Mutating an antibody Fv against a bacterial cupin domain-containing protein

The target, a cupin domain-containing protein: MLTNPFTGQTIEFLSEDEGLLVMESSYRPGGAPAPAHLHPSQEERFTVLSGAVETVIDGEPRTLREGDELVISAGTPHVFGGHATEPGTVRWEVRPALRTREFFERLHAALEGNADPDAPGSQEAIAAFDFADYEDVFRAT

The starting Fv, with heavy (H:) and light (L:) chains each numbered sequentially: VH: EVQLQQSGAELVKPGASVKLSCTASGFTITSYDMHWVKQRPEQGLEWIGRIIPYSGYIKYDPKFQGKATITADTSSNSAYLQLSSLTSEDTAVYYCSRSSWFVPEWYWGQGTLVTVSA VL: DIQMTQSPSSLSASLGGKVTITCKASQDLLNLFAWYQHKPGKGPRLLIHYASNLHPGIPSRFSGSGSGRDYSFSISNLEPEDIATYYCLQQLMSETFGGGTKLEIK

Structure prediction before any mutation:
């Protein structure tokens, strides 16, 4: 299980079969979401298993609650993260999987080793994570 | 050791263009977002836009669409702001700044004063 | 295009007092929202990120709250070094500063 020390998001990898990556992710109340981004060739499906999460799709904010589903098409800019006051858990599916698991594992290794970004050496270690290596799975917007 | 060194003050005539530079040292701009911010005392701070140098993605505040052009040159580790069709409203201090996905605090250059005068 | 309305535009308060500044956004920001202090001749200084998270090294007399479209920022136990202009900043998918609040201490 991966943990983001800045946002409190967790990721558990459940399966990867026939190019479909299935994860479970949890979000703490008031944790910051990942910045706006897109996935150039991957579709994401989220199913809210419990609580609530927040999204912004094409600039439009929406709260998702237990039982809600969301599909984010390839190339669509979005923000996805925790709700201000409620925890949330989602089933998270990515197709095609590509290097998404590797991306999160390397990203979280950089984040967990540098939980205080203002500590000496932390900025250099975080900067060593190169988003350009993963443009096939993640592009900031 | 981390520094954003901005180009010197500019005195320019209305209708002209100017190109400001911001050179990074102590880090590589490809690992960060590079921003430009305008400051006039009566208007406060105004975000102009950002460039993401590794992808070339650029986002502008709508108020600066057509006025500002942001570019980056990774070989010189620099970001640029070009302002066109200058008027007295463009007289301001212009800051470059960097941000990253992981670090909430922006790092700021020293600012460049642009004065538009006949 | 997100509009940010920051109030008040100026404040005057006594040492040791408390002030509150507000920002209202034209749409929900999902707490992607920060407060900055700006003094002449210096770059803006981050005080609070993600609406309520005190940035490391910032005194606890600074605080932020709010969600959705409505955000508040407070300084308690005002000190002379708090004389500055304060800005809110939305960071949803772009950046927009509020109009700023000049704080004077009498």
């Amino acid at each position: 299980m991966l943990t983001n020390p800045f946002t409190g998001q967790t990721i558990e990898f459940l399966s990867e079969d026939e190019g479909l990556l299935v994860m479970e992710s949890s979000y703490r109340p008031g944790g910051a979401p990942a910045p706006a981004h897109l996935h150039p060739s991957q579709e994401e499906r989220f199913t809210v298993l419990s609580g609530a999460v927040e999204t912004v799709i094409d600039g439009e904010p929406r709260t998702l609650r237990e039982g809600d589903e969301l599909v984010i098409s390839a190339g669509t800019p979005h923000v996805f993260g925790g709700h201000a006051t409620e925890p949330g858990t989602v089933r998270w599916e990515v197709r095609p999987a590509l290097r998404t698991r590797e991306f999160f594992e390397r990203l979280h290794a950089a984040l967990e080793g540098n939980a205080d970004p203002d500590a000496p050496g932390s900025q250099e270690a975080i900067a060593a994570f190169d988003f350009a290596d993963y443009e096939d799975v993640f592009r900031a917007t | 050791e981390v520094q954003l060194q901005q180009s010197g003050a500019e005195l320019v005539k209305p209708g002209a263009s100017v190109k400001l530079s911001c050179t990074a040292s102590g880090f590589t701009i490809t690992s960060y977002d590079m921003h430009w911010v305008k400051q006039r005392p009566e208007q406060g701070l105004e975000w102009i836009g950002r460039i993401i140098p590794y992808s070339g993605y650029i986002k502008y505040d709508p108020k600066f669409q057509g006025k500002a052009t942001i570019t980056a040159d990774t070989s010189s580790n620099s970001a640029y702001l070009q302002l066109s069709s200058l008027t007295s409203e463009d007289t301001a201090v212009y800051y470059c700044s960097r941000s990253s996905w992981f670090v909430p605090e922006w790092y700021w250059g020293q600012g460049t004063l642009v004065t538009v005068s006949a | 295009d997100i509009q940010m309305t920051q109030s008040p535009s100026s404040l005057s308060a006594s040492l040791g007092g408390k002030v509150t500044i507000t920002c209202k956004a034209s749409q929900d920001l999902l707490n992607l929202f920060a407060w900055y202090q700006h003094k002449p001749g210096k770059g803006p200084r981050l005080l609070i990120h993600y609406a309520s998270n005190l940035h490391p090294g910032i005194p606890s007399r600074f605080s932020g709250s709010g969600s959705g479209r409505d955000y508040s920022f407070s300084i308690s136990n005002l000190e002379p070094e708090d004389i500055a202009t304060y800005y809110c900043l939305q960071q949803l998918m772009s950046e927009t500063f509020g109009g700023g609040t000049k704080l004077e201490i009498k």

All structures and binding outcomes described here are computational predictions, and none was measured in an experiment.

The first round tried L:L30->Y in CDR-L1, and owing to this mutation the complex was predicted to weaken greatly. The leucine had rested against E54 and V56, on a strand of the target (target residues carry no prefix). With tyrosine there, the model could no longer place the antibody with confidence, so there were no new contacts to interpret. A long, rigid ring may not fit where a compact aliphatic side chain lay against the strand. The starting design was retained.

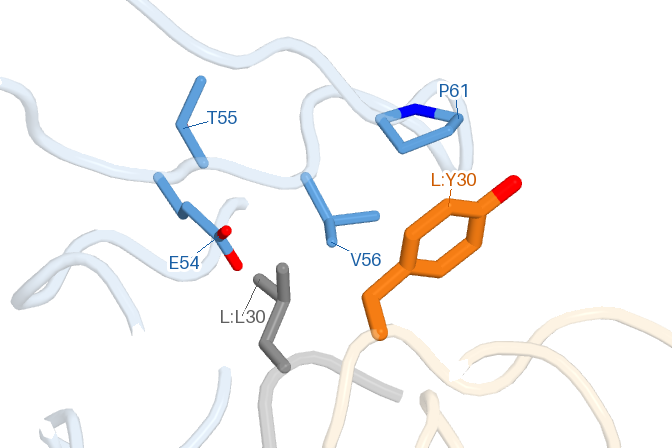
L:L30->Y beside target residues E54, T55, V56 and P61, with the old side chain in gray, the new one in orange and the target's residues in blue. Here and below, any dashes link polar atoms that lie close in one sampled model; some don't hold up in repeat predictions, and the text doesn't count them.

Next came H:W101->L in CDR-H3, a predicted gain for binding. The tryptophan had spread across a hydrophobic patch made of A34, P35, L107, F131 and F138. Leucine kept the two phenylalanines, gave up the rest and reached A140. Around it, H:V103 came to lie against the helical residues Q123 and I126, and L:P56 met D118, although H:Y54 lost its hydrogen bond to the backbone of A140. The smaller side chain probably let the loop settle closer to the helix while still presenting a nonpolar surface to the phenylalanines. This became the best design so far.

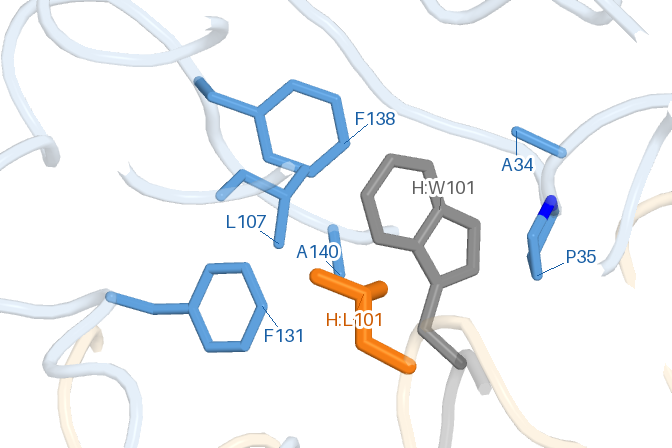
H:W101->L with target residues A34, P35, L107, F131, F138 and A140.

Upon L:S94->T in CDR-L3, the complex was predicted to form less readily. Neither serine nor threonine made a lasting contact with the target, so the contacts did not explain the loss. The added branch might have disturbed the shape of the loop, but that is a guess. Serine stayed.

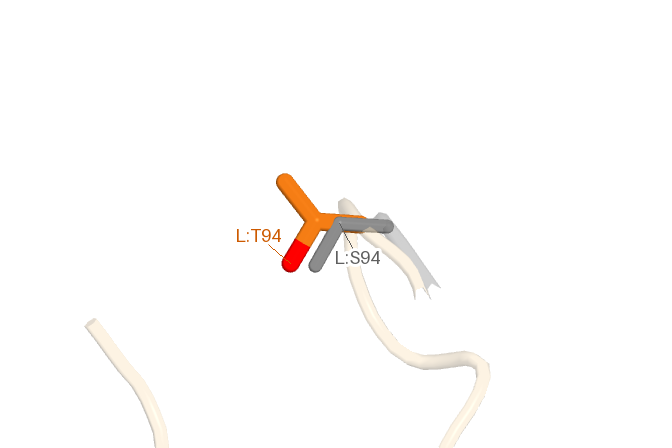
L:S94->T, with no target residue near enough to be drawn.

With L:L30->R applied in the fourth round, predicted binding was sharply reduced. The leucine's neighbors, E54 and V56, might have suggested room for a salt bridge to the glutamate, yet the arginine variant yielded no reliable binding mode. Tyrosine and arginine differ in charge, but both are longer and more polar than leucine, which suggests that this spot prefers something compact and hydrophobic. The leucine was kept.

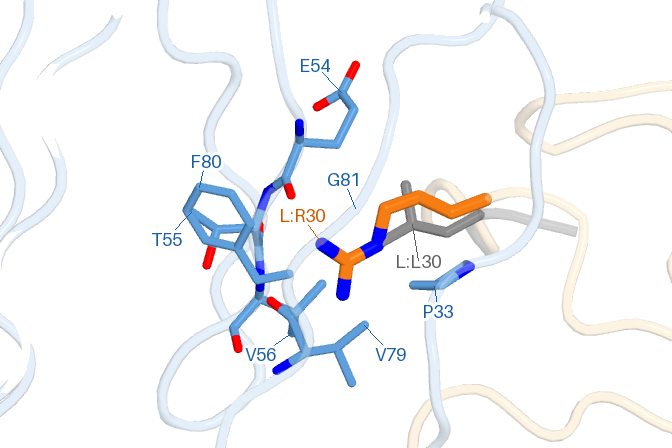
L:L30->R, superimposed on the earlier design's pose, with target residues including E54, T55, V56 and V79.

The H:E105->Y variant, altered in CDR-H3, was predicted to associate about as readily as the best design so far. The glutamate had only grazed Q123, whereas the tyrosine packed against it. A contact with a flexible polar side chain at the rim of an interface is often worth little, and that seemed to be the case here. The mutation was not carried forward.

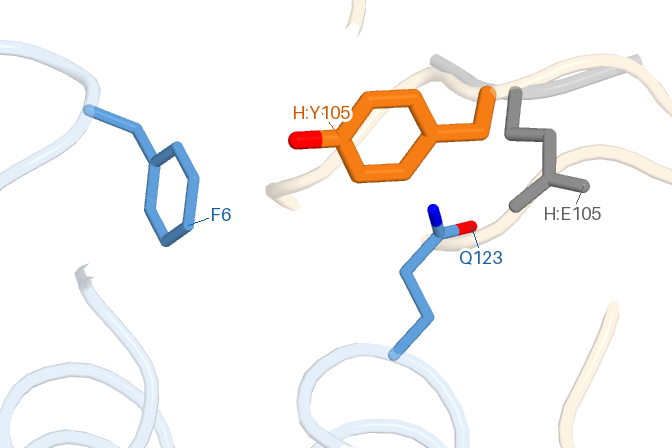
H:E105->Y with target residues F6 and Q123.

For H:Y54->K in CDR-H2, the predicted effect on binding was unfavorable. The tyrosine had lain across F131, A132 and E135, and lysine held on to A132 alone. No salt bridge to E135 appeared in compensation. The broad face of the ring was apparently more useful here than a positive charge on a thin, flexible chain, and the tyrosine remained.

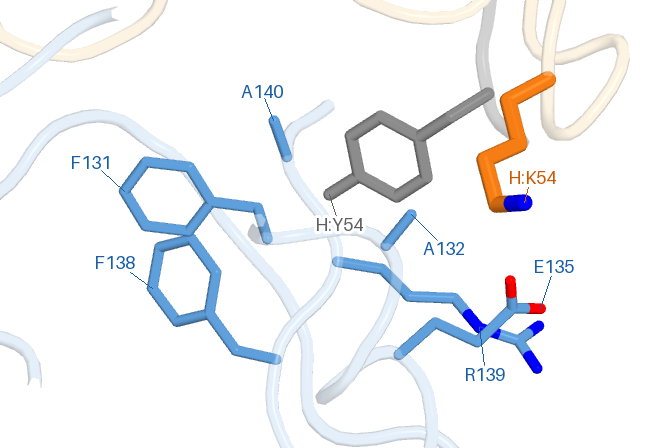
H:Y54->K with target residues F131, A132, E135, F138, R139 and A140.

In the seventh round, owing to H:D33->Y in CDR-H1, the modelled complex strengthened. The aspartate had had no stable partner on the target, while the tyrosine reached T141, the last residue of the target sequence. H:Y54 also gained hydrogen bonds to the backbone of F138 and A140 and packed against R139. In exchange, H:I52 let go of T141 and H:L101 of F138. Replacing an idle charge with a ring plausibly helped to seat the target's C-terminal stretch against the heavy chain, where its backbone could be hydrogen bonded. The mutation joined H:W101->L in the best design so far.

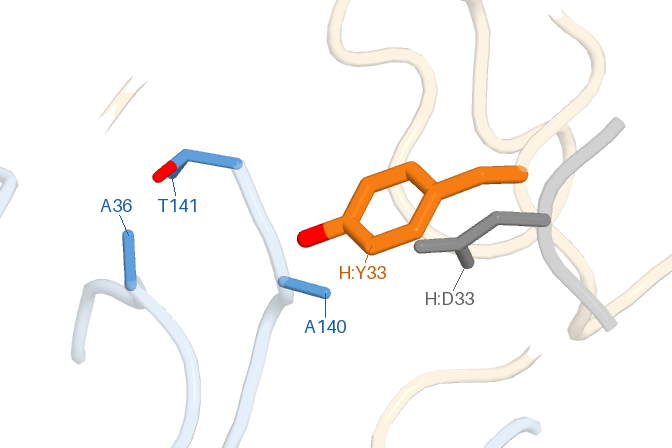
H:D33->Y with target residues A36, A140 and T141.

H:Y57->F, in CDR-H2, was predicted to be neutral for binding. The tyrosine had packed against T141, and phenylalanine did the same while also touching L38. Since the two differ only by a hydroxyl, that group evidently contributed little, and the extra contact brought no clear benefit. The design kept its tyrosine.

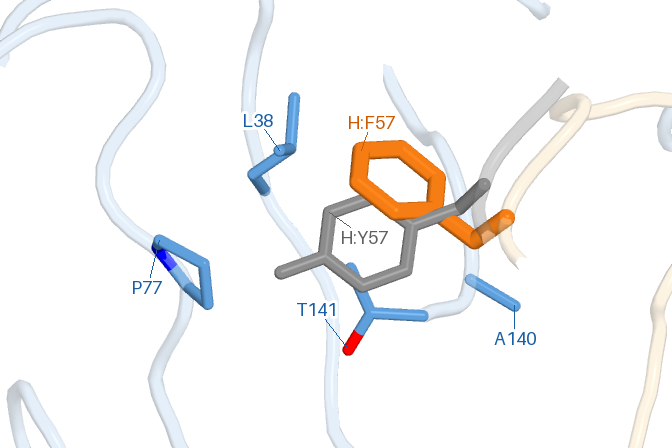
H:Y57->F with target residues L38, P77, A140 and T141.

Upon H:F102->I in CDR-H3, the complex was expected to form more readily. The phenylalanine had been touching P35, L107 and F131, whereas isoleucine sat against I126 and F131. The surroundings changed as well: H:V103 reached A127, and new hydrogen bonds ran from H:S31 to the backbone of A132 and from H:Y32 to the backbone of A127. As at H:101, a smaller aliphatic residue did better than an aromatic one, perhaps because it allowed CDR-H1 and CDR-H3 to close in on the helical part of the target. This variant became the best design so far.

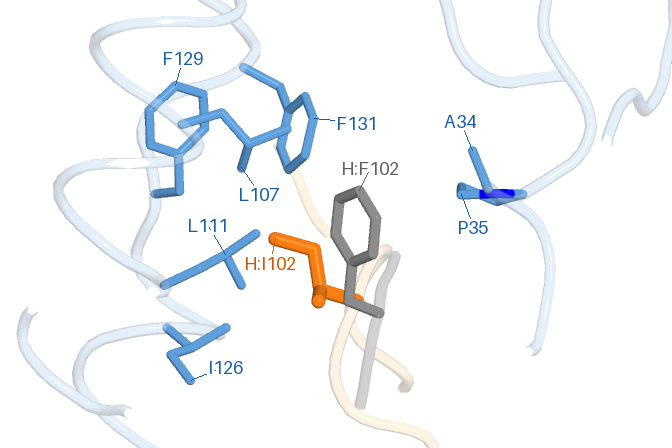
H:F102->I with target residues including P35, L107, I126 and F131.

With L:Y50->V applied in CDR-L2, predicted binding was roughly maintained. The tyrosine had covered the target loop of G30, G31, A32 and P33 and had hydrogen bonded to the backbone of G31. Valine touched only A32. Meanwhile L:L30 shifted from P61 to V56, and L:M93 picked up A36. Either the tyrosine's extensive contact was worth less than it looked, or the small rearrangement of the light chain made up for it. With no clear gain, the mutation was set aside.

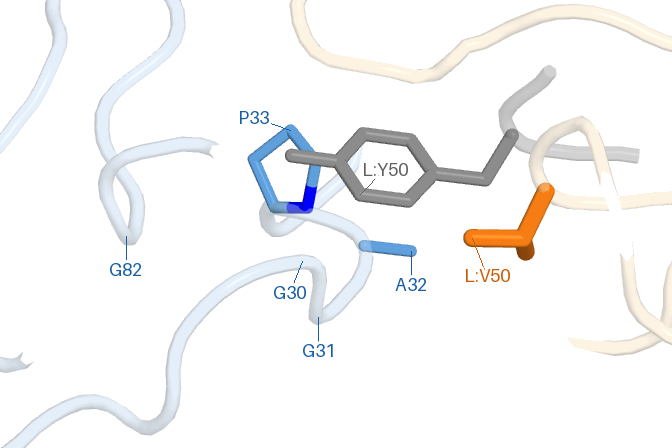
L:Y50->V with target residues G30, G31, A32, P33 and G82.

The eleventh round tested H:S31->Y in CDR-H1, and this variant was predicted to associate far less readily than the best design so far. Serine had made a hydrogen bond to the backbone of A132. Tyrosine instead packed against D130 and hydrogen bonded to it, and L:M93 gained A36, but A127 lost its hydrogen bond from H:Y32 and its packing with H:S100 and H:V103. The likeliest reading is that the large ring propped the heavy chain away from the helix, costing much more than its own contacts returned. Serine was retained.

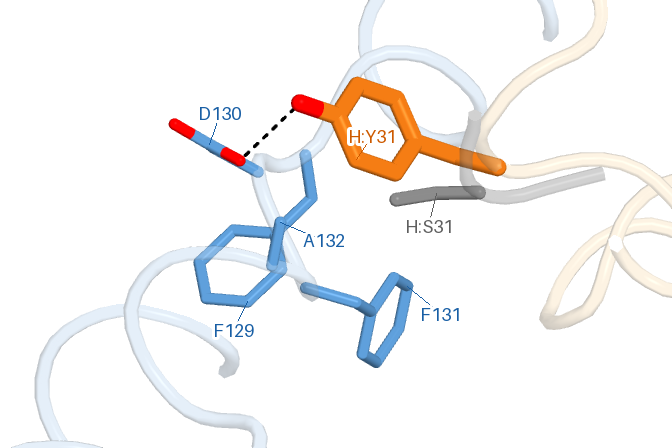
H:S31->Y with target residues F129, D130, F131 and A132.

For H:V103->I in CDR-H3, the computed verdict on binding was neutral. Both side chains packed against Q123, I126 and A127, and the only change elsewhere was that H:Y54 also packed on A140. This face of the helix seemed to accept either branched hydrophobic residue, with no reward for the extra carbon. Valine stayed in place.

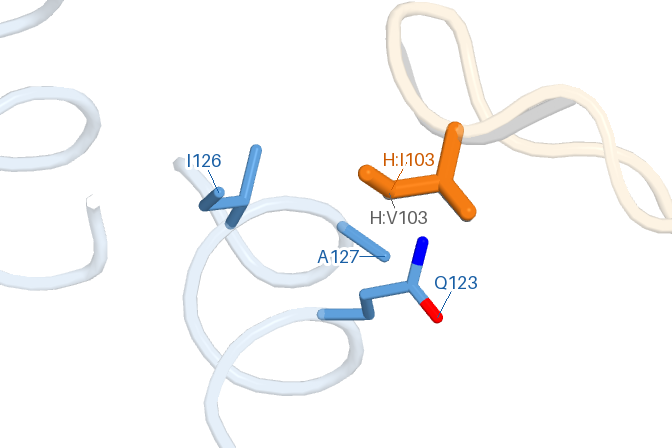
H:V103->I with target residues Q123, I126 and A127.

Owing to H:S100->T, also in CDR-H3, the complex was predicted to weaken. Threonine touched A127 just as serine had, but H:V103 lost its contact with that alanine. The light chain shifted as it had with L:Y50->V, a neutral mutation, so that movement was unlikely to be the cause. More probably, the loop lay so close to A127 that even an added methyl group nudged it away. The mutation was dropped.

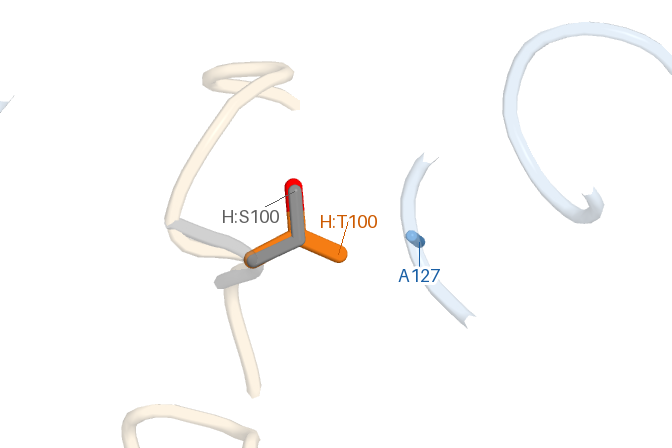
H:S100->T with target residue A127.

L:Y50->L, back in CDR-L2, was predicted to leave binding about unchanged. Like valine before it, leucine kept only A32, giving up the rest of the loop and the hydrogen bond to G31. Again L:L30 traded P61 for V56 and L:M93 reached A36. The agreement between these substitutions suggested that the position did not depend on an aromatic ring or its hydroxyl. The tyrosine was left as it was.

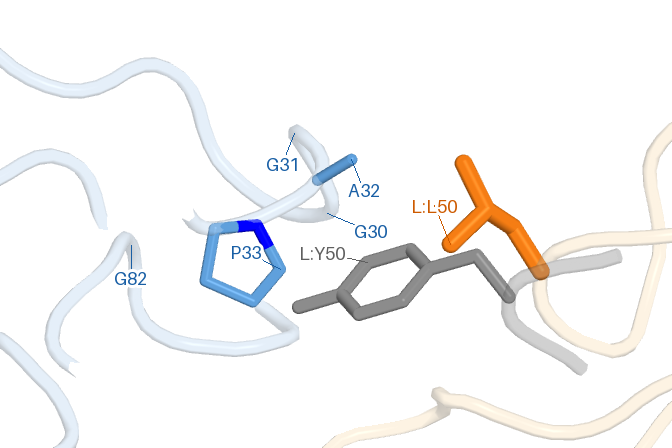
L:Y50->L with target residues G30, G31, A32, P33 and G82.

The best design overall was therefore the one from the ninth round, carrying H:D33->Y, H:W101->L and H:F102->I. It was predicted to bind far better than the starting Fv, and its interface was modelled with confidence.

Its sequence: VH: EVQLQQSGAELVKPGASVKLSCTASGFTITSYYMHWVKQRPEQGLEWIGRIIPYSGYIKYDPKFQGKATITADTSSNSAYLQLSSLTSEDTAVYYCSRSSLIVPEWYWGQGTLVTVSA VL: DIQMTQSPSSLSASLGGKVTITCKASQDLLNLFAWYQHKPGKGPRLLIHYASNLHPGIPSRFSGSGSGRDYSFSISNLEPEDIATYYCLQQLMSETFGGGTKLEIK

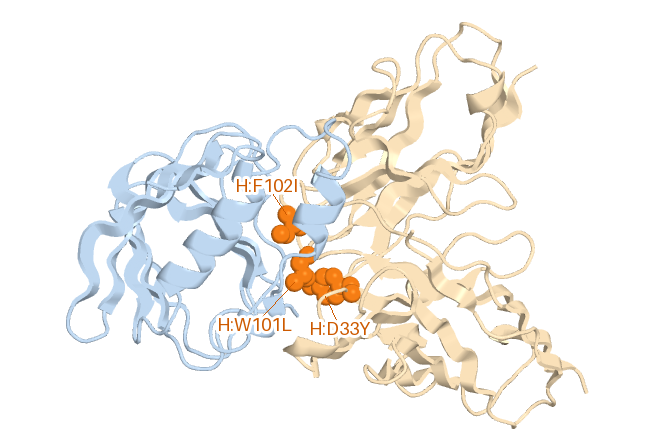
The whole final complex, with the target in pale blue, the binder in pale orange and the side chains that differ from the start as orange spheres.

Taken together, the predictions favored a close heavy-chain fit against the target's helical residues and C-terminal stretch. The hydrophobic surface around I126 and F131 was best met by medium-sized aliphatic side chains, leucine at H:101 and isoleucine at H:102, with valine or isoleucine at H:103. Serine was preferred at H:31 and H:100, where the binder approached A132 and A127 closely and where H:S31 and H:Y32 made backbone hydrogen bonds. The stretch from F131 to T141 suited aromatic rings: tyrosine at H:33 and H:54, and tyrosine or phenylalanine at H:57. On the light chain, the predictions favored leucine at L:30 against the strand bearing E54, while L:50 was tolerant, as was H:105 on the heavy chain. They argued against added bulk at H:31 and H:100, long polar side chains at L:30, lysine at H:54 and, for reasons the contacts did not reveal, threonine at L:94.